Student: Which surface of the target does this minibinder cover? The target is an NlpC/P60 domain-containing protein from the Bacillus cereus group.

Target sequence: MSYEGEKWINPNASEVSGVIELALKQLGKPYVFGASGPNSFDCSGFIYYVYKNNGYSISRNSVAGYWPMVIKINDPQPGDLVFLQNTYTPGPSHMGIYLGNGEFIHAGSEQTGVVRGDVFSSYNQKHFLGYGRFKK

Starting binder: DDNLTEAEVRAEARKVLDLFTRNRQLFVQFRADLEAAGLADLFAPGASLAEKLSKDPDFRRRYVVAFRRWKRRKAAQ

Predicted structure:
Amino acid sequence: MSYEGEKWINPNASEVSGVIELALKQLGKPYVFGASGPNSFDCSGFIYYVYKNNGYSISRNSVAGYWPMVIKINDPQPGDLVFLQNTYTPGPSHMGIYLGNGEFIHAGSEQTGVVRGDVFSSYNQKHFLGYGRFKK
Amino acid sequence: DDNLTEAEVRAEARKVLDLFTRNRQLFVQFRADLEAAGLADLFAPGASLAEKLSKDPDFRRRYVVAFRRWKRRKAAQ
């Protein structure tokens, strides 16, 4: 019995997109303000890097710039976006890539680099803004 | 009331995660009610909810039982 047979991470784990695959390869890479890969990222630069390299026609933007561009989603799928607000600045201020089961991956801070997060944590619930999806 | 097999507990835990993902307000109500009832340890910081439900059978069962009881109380109101 393999770990993949339980599918605890995501009920659709067998349908993981290229977005998820590329995002997970960045785990542990450092956070650097203004960076967009391949060696380091800030939070929106991480999203840009992953989506640009998966065939999306997007420009580099801030979190606040991306929020009005996304389709707002209530039932997120793996690969969709998680947005947080009122973190270091008022309004849309942080983002990551949803992995399923309430988990996401993001360039968190200079202290963490690229790591997983939990939508259900007290901090992320307090700062939750919404889920989004880029138009293809 | 809570005669669930381990497999049924795992399946119910997944359904609860899916529900709370789609209905964040329901999660907020569940958490508030359980914290007020002295079960705040179910929401302790550290490992993610998904990780705890995946790797800790005792936590998984406690969480699922707590949710099922809570849901029954809400339905009776």

Tutor: It covers the target's aromatic W8, F120 and F128, along with P76 and polar residues such as D75, N101, E103, D118 and Q125. All structures and binding effects here are computed, not measured.

Student: If T21Q went into the binder, would the complex be more or less stable?

Tutor: Less stable, by prediction. In helix 1, T21 rests against the target's P76. Glutamine keeps that contact and adds hydrogen bonds to the target's D75, Y98 and the backbone of P76 and N101. These may not repay the cost of stripping water from a polar group.

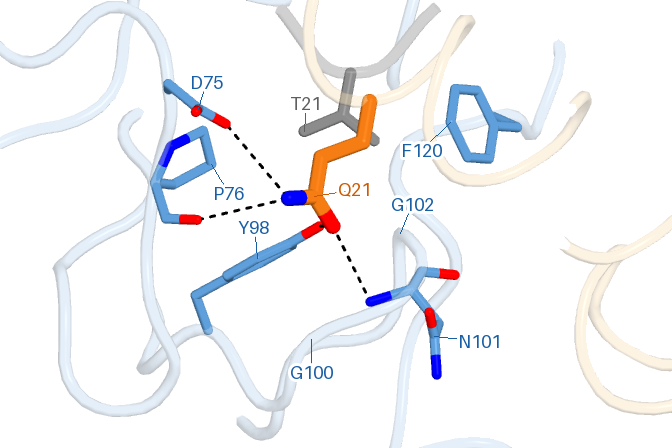
T21Q near the target's D75, P76, Y98 and N101, with the old side chain gray, the new one orange and target residues blue. The close-ups each come from a single predicted structure, whose polar contacts are dashed; only those that persist from model to model count as bonds in the text.

Student: Is binding enhanced by F20I/V28A?

Tutor: No, predicted binding is greatly diminished. Isoleucine still meets the target's F120, as F20 does, while alanine in helix 2 gives up valine's faint contact with the target's Q125. The binder's R24 also loses its hold on the Q125 side chain. Smaller residues may fill the interface poorly, but their effects can't be separated.

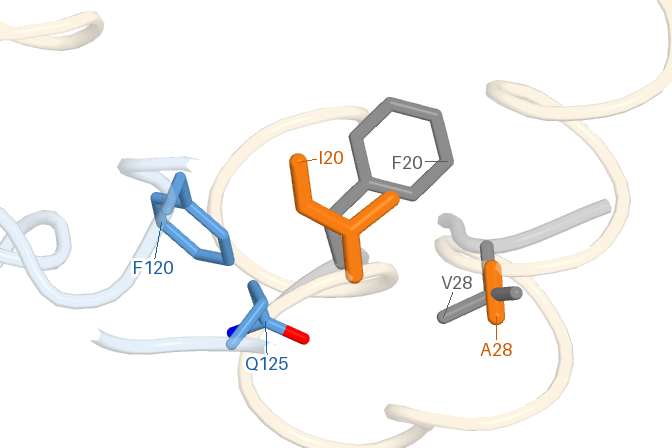
F20I/V28A beside the target's F120 and Q125.

Student: Would you expect R10Y/L17Y to loosen the hold?

Tutor: Yes, greatly, and the prediction cannot place the binder reliably. Both sit in helix 1, where R10 grazes the target's W8 and L17 lies against its N101 and F120. Tyrosine might be too bulky at 17, though either replacement could be responsible.

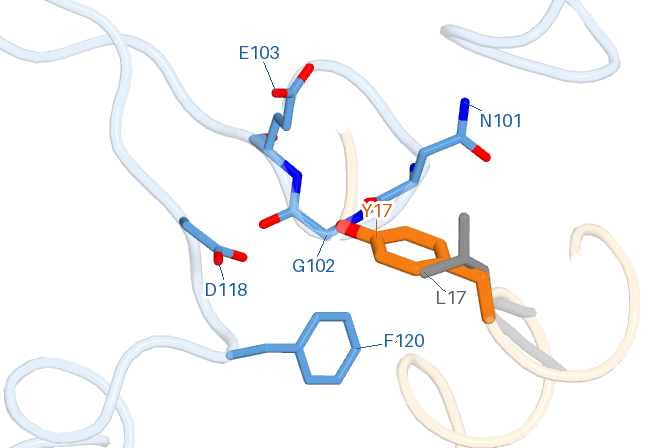
L17Y laid onto the earlier design's pose, near the target's N101, E103 and F120.

Student: Would L49K make the complex more or less stable?

Tutor: Far less stable in the prediction, with no dependable binding arrangement. In helix 4, L49 presses against the target's F120 while its backbone hydrogen-bonds to the target's D118. Lysine probably brings a charge where the ring needs a nonpolar partner, even with an aspartate nearby.

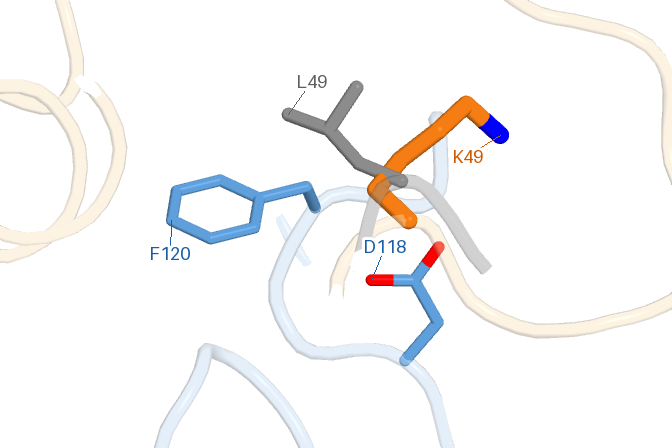
L49K beside the target's D118 and F120.

Student: Does R24L enhance binding?

Tutor: No, predicted binding is essentially unaltered. In helix 2, R24 hydrogen-bonds to the target's Q125 and touches its F128. Leucine trades those bonds for nonpolar contact with the target's F120 and F128, and the backbone of the binder's T21 gains a bond to the target's Y131. The exchange seems even, so the starting binder remains the best design so far.

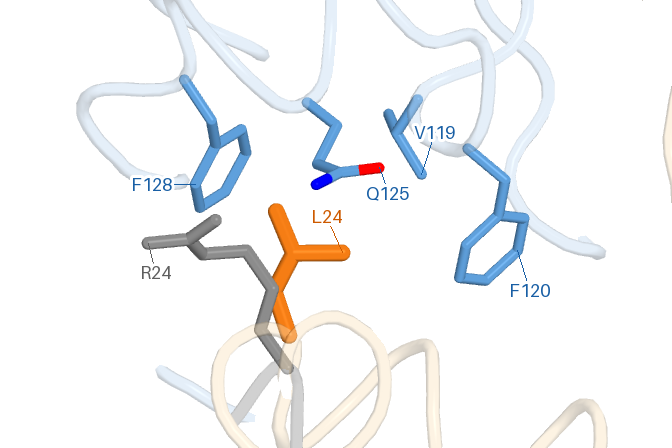
R24L among the target's F120, Q125 and F128.

Student: Would L49E/S54D loosen the hold?

Tutor: Yes, the predicted hold is far looser, and the binder's position becomes uncertain. Acids take over from L49, beside the target's F120 and D118, and from S54, beside its W8. Repulsion from D118 and lost nonpolar contact are plausible causes, but this round isolates neither replacement.

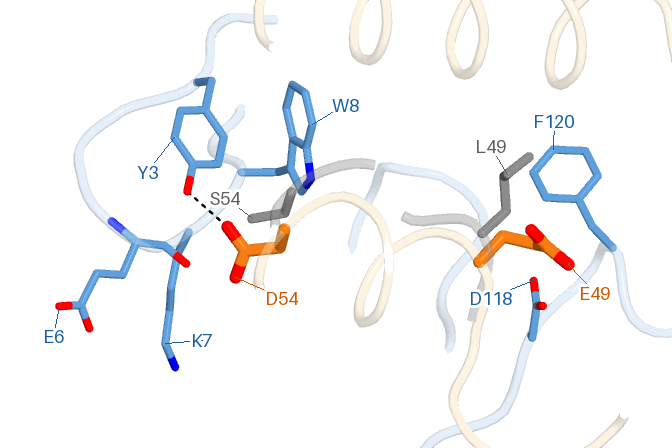
L49E/S54D near the target's W8, D118 and F120.

Student: With R24I, would the complex be more or less stable?

Tutor: More stable, as modelled. Like leucine, isoleucine exchanges arginine's bonds to the target's Q125 for contact with its F120 and F128, and the backbone bond from the binder's T21 to the target's Y131 appears. The binder's R14 also bonds to the target's N101. Branching closer to the backbone may fit better here. R24I is carried forward in the best design so far.

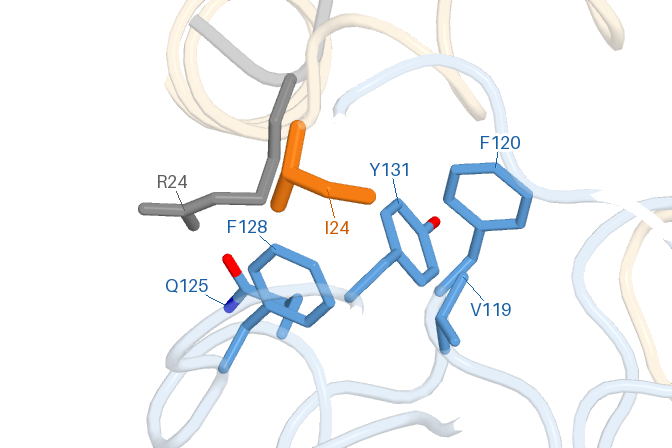
R24I among the target's F120, Q125, F128 and Y131.

Student: Is binding enhanced by adding S54Y?

Tutor: No, it is predicted to stay about the same. S54, in helix 4, now touches the target's Y3, whereas tyrosine finds no lasting partner. The binder's L53 loses the target's W8, and its R14 loses the bond to the target's N101, at little apparent cost.

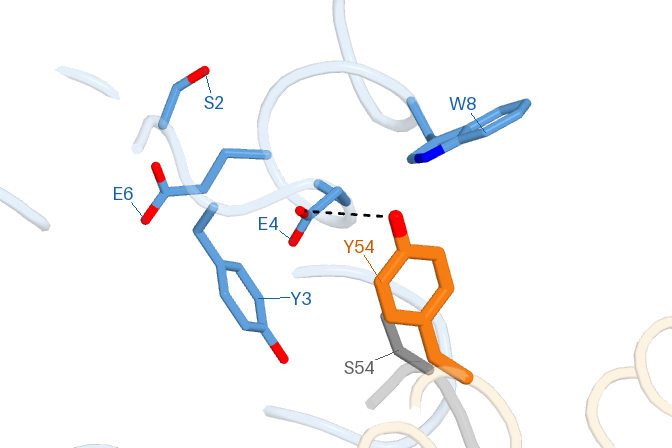
S54Y near the target's Y3, E4 and W8.

Student: Would S54A loosen the hold?

Tutor: No, the computed hold is about unchanged. Alanine leaves the target's Y3 and only brushes its E4. With both a small and a large residue tolerated, this position seems to contribute little. Serine stays.

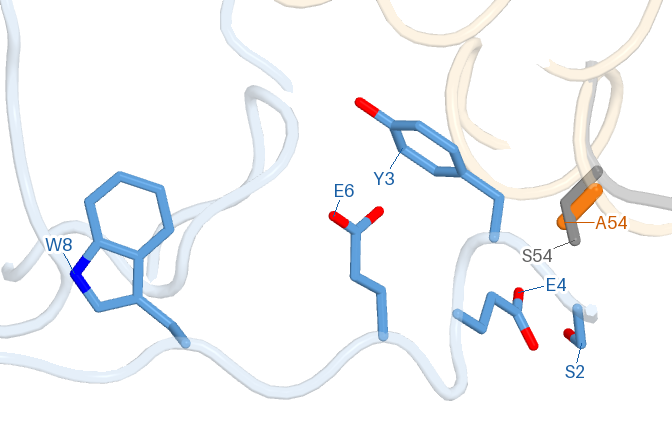
S54A near the target's Y3, E4 and W8.

Student: If R22K went in, would the complex be more or less stable?

Tutor: About equally stable, by prediction. R22, in helix 1, lies against the target's D75, and lysine does likewise while forming a salt bridge with it. Both are positive, and water may screen the bridge enough to leave little gain. Arginine stays.

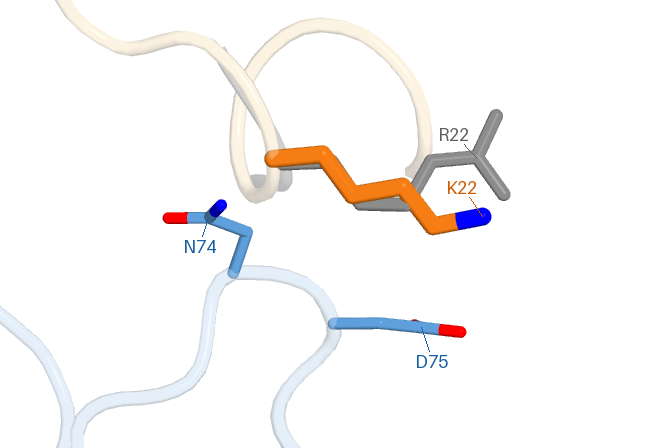
R22K beside the target's N74 and D75.

Student: Does A50L/L53V enhance binding?

Tutor: No, predicted binding falls sharply. In helix 4, A50 sits against the target's Y3, N101 and E103, and leucine swaps Y3 for I9. Valine keeps L53's contact with the target's W8. The binder's R14 loses its bond to N101, and its D18 comes near the target's like-charged D75. Crowding at 50 is plausible, although valine may contribute.

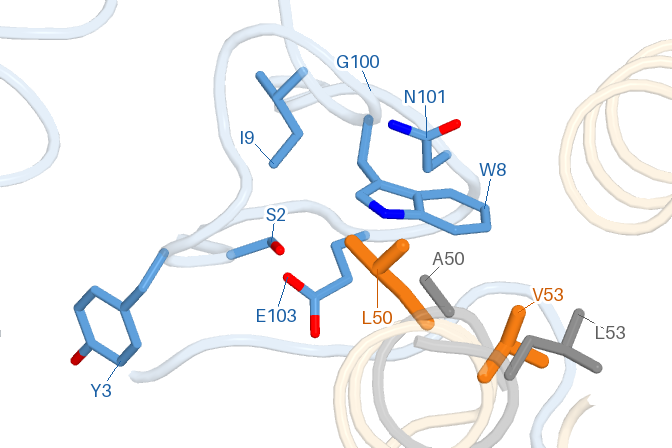
A50L/L53V near the target's W8, I9, N101 and E103.

Student: Would you expect L49F to loosen the hold?

Tutor: Yes, it loosens in the prediction. Phenylalanine keeps both the contact with the target's F120 and the backbone bond to its D118, and the binder's I24 even gains contact with the target's Q125. The contacts don't explain the loss; leucine's shape may simply fit better.

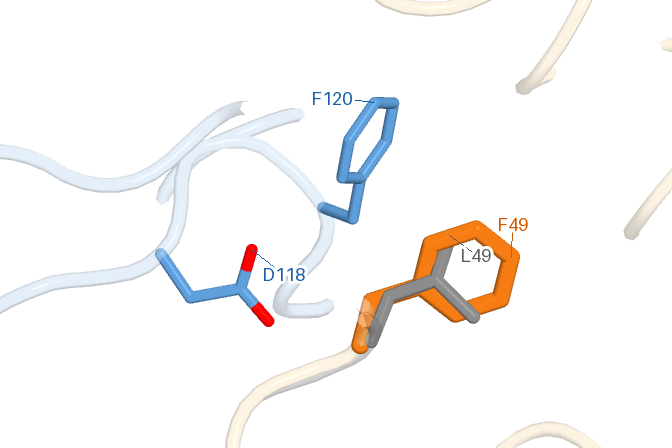
L49F beside the target's D118 and F120.

Student: Would A50K leave the complex more or less stable?

Tutor: Less stable, as computed. Lysine keeps alanine's contacts with the target's N101 and E103 but loses Y3, and makes no salt bridge to E103. The bond from the binder's R14 to N101 also goes. Together with the leucine variant, this suggests limited room at 50.

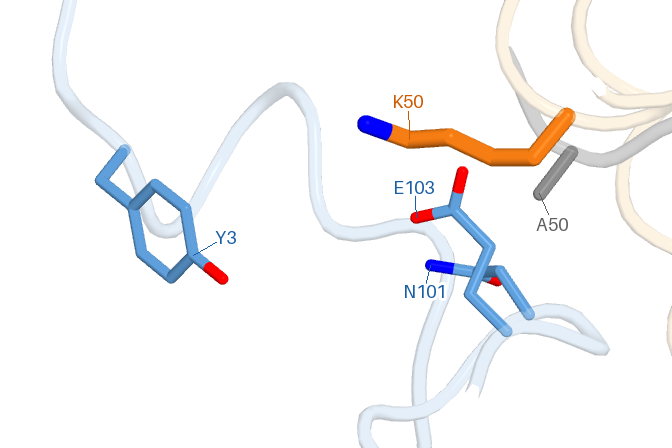
A50K near the target's Y3, N101 and E103.

Student: Is binding enhanced by V28R?

Tutor: Yes, predicted binding is enhanced. Valine only skims the target's Q125, while arginine hydrogen-bonds to both its side chain and backbone. That reach apparently outweighs losing the binder's R14 bond to the target's N101 and its I24 contact with the target's F120. V28R joins R24I in the best design so far.

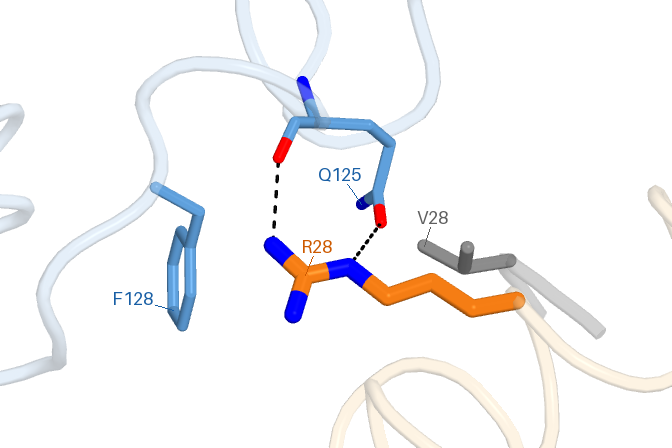
V28R near the target's Q125 and F128.

Student: Would R10M/T21I loosen the hold?

Tutor: No, the modelled hold tightens. Methionine settles against the target's W8, which arginine only grazes. Isoleucine keeps threonine's contact with the target's P76 and backbone bond to Y131, and also reaches its N101, G102 and F120. The binder's R14 bonds to N101 and the W8 backbone, though its A50 leaves the target's E103. Broader nonpolar contact probably helps, but neither replacement can take the credit alone. Both are carried forward.

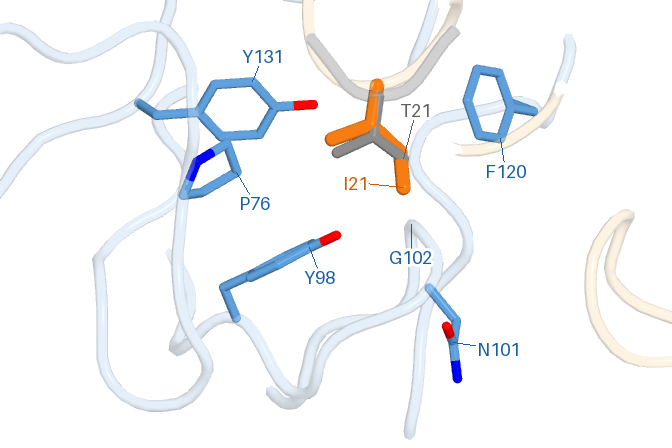
T21I among the target's P76, N101, G102, F120 and Y131.

Student: With L17E/E51R, would the complex be more or less stable?

Tutor: Much less stable, by prediction. L17 now spans the target's W8, N101 and F120, and glutamate keeps only N101. In helix 4, arginine loses E51's light contact with the target's Y3 and E103. The binder's R14 loses its hydrogen bonds, and its R28 touches the target's Q125 without bonding to the backbone. Putting a charge between aromatic rings is a likely cause, though untested alone.

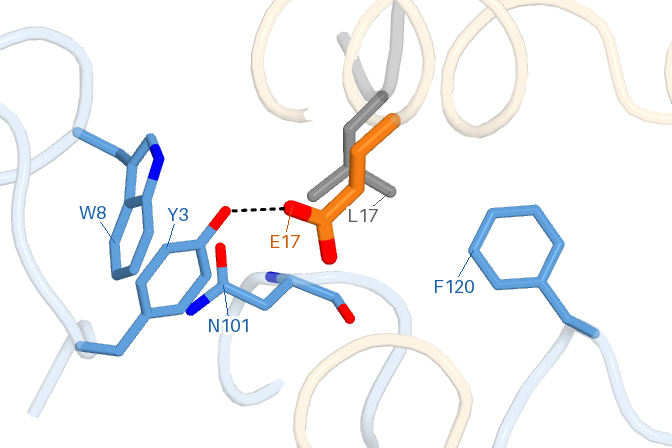
L17E near the target's W8, N101 and F120.

Student: Does A13L/I21E enhance binding?

Tutor: No, predicted binding is greatly diminished, with no trustworthy placement of the binder. In helix 1, A13 sits at the fringe of the target's W8, and I21 nestles among its P76, G102 and F120. Leucine could crowd the first site, or glutamate could be costly to bury in the second.

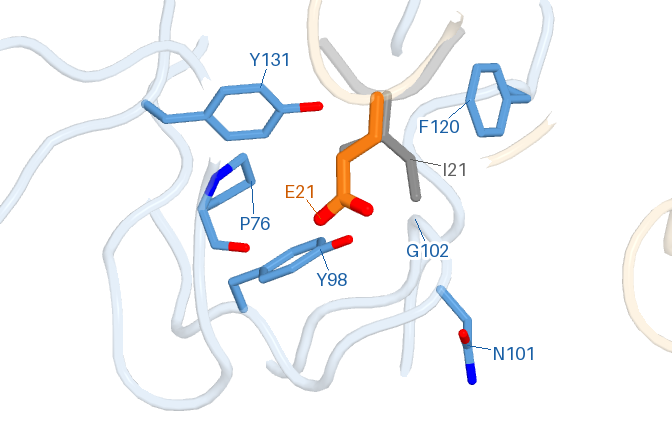
I21E laid onto the earlier design's pose, near the target's P76, N101, F120 and Y131.

Student: Would you expect I21N/R28Q to loosen the hold?

Tutor: Yes, greatly in the prediction, and the binder shifts on the target. Asparagine hydrogen-bonds to the target's N101 but loses isoleucine's nonpolar contacts and the backbone bond to the target's Y131. Glutamine touches the target's F120 instead of bonding to its Q125, and the binder's R14 lets go of N101. Either replacement could drive the shift.

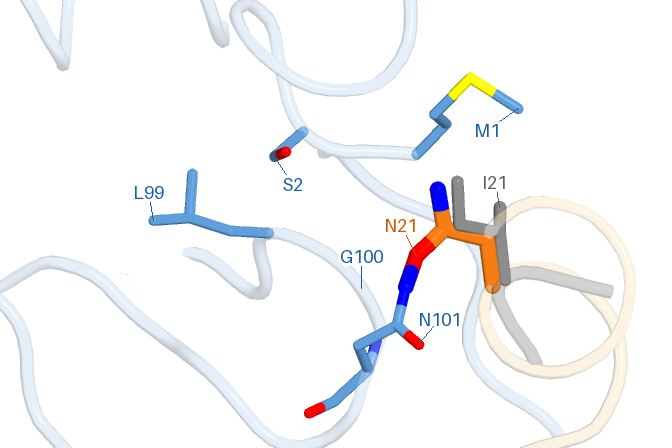
I21N with the old binder laid onto the new pose, near the target's L99, G100 and N101.

Student: Which design is best overall?

Tutor: The one carrying R10M/T21I/R24I/V28R. It is predicted to bind far better than the starting binder, with a confidently modelled interface.

Final binder: DDNLTEAEVMAEARKVLDLFIRNIQLFRQFRADLEAAGLADLFAPGASLAEKLSKDPDFRRRYVVAFRRWKRRKAAQ

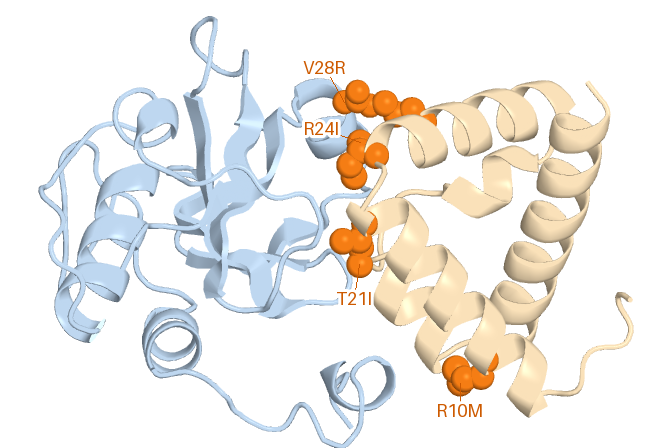
The whole final complex, with the target pale blue, the binder pale orange and the side chains that differ from the start as orange spheres.

Student: So what does this target want from a binder?

Tutor: The predictions favor a nonpolar core around the target's F120, formed by the binder's L17, F20, I21, F27 and L49. Leucine at 49 has the most direct support, faring better than either lysine or phenylalanine, and its backbone bonds to the target's D118. The binder's I24 covers the target's F128, while M10, R14, L17 and L53 gather around the target's W8.

Around that core, they favor hydrogen bonds from the binder's R28 to the target's Q125, from R14 to the target's N101 and W8 backbone, and from S48 to the target's E103. Binder position 50 seems to need a small side chain, whereas 54 tolerates alanine or tyrosine and 22 accepts arginine or lysine.

They disfavor charge at binder position 49, larger residues at 50 and polar residues at 21, where even added hydrogen bonds fail to help. Charge or extra bulk at 17 also looks best avoided, though that evidence comes only from paired replacements.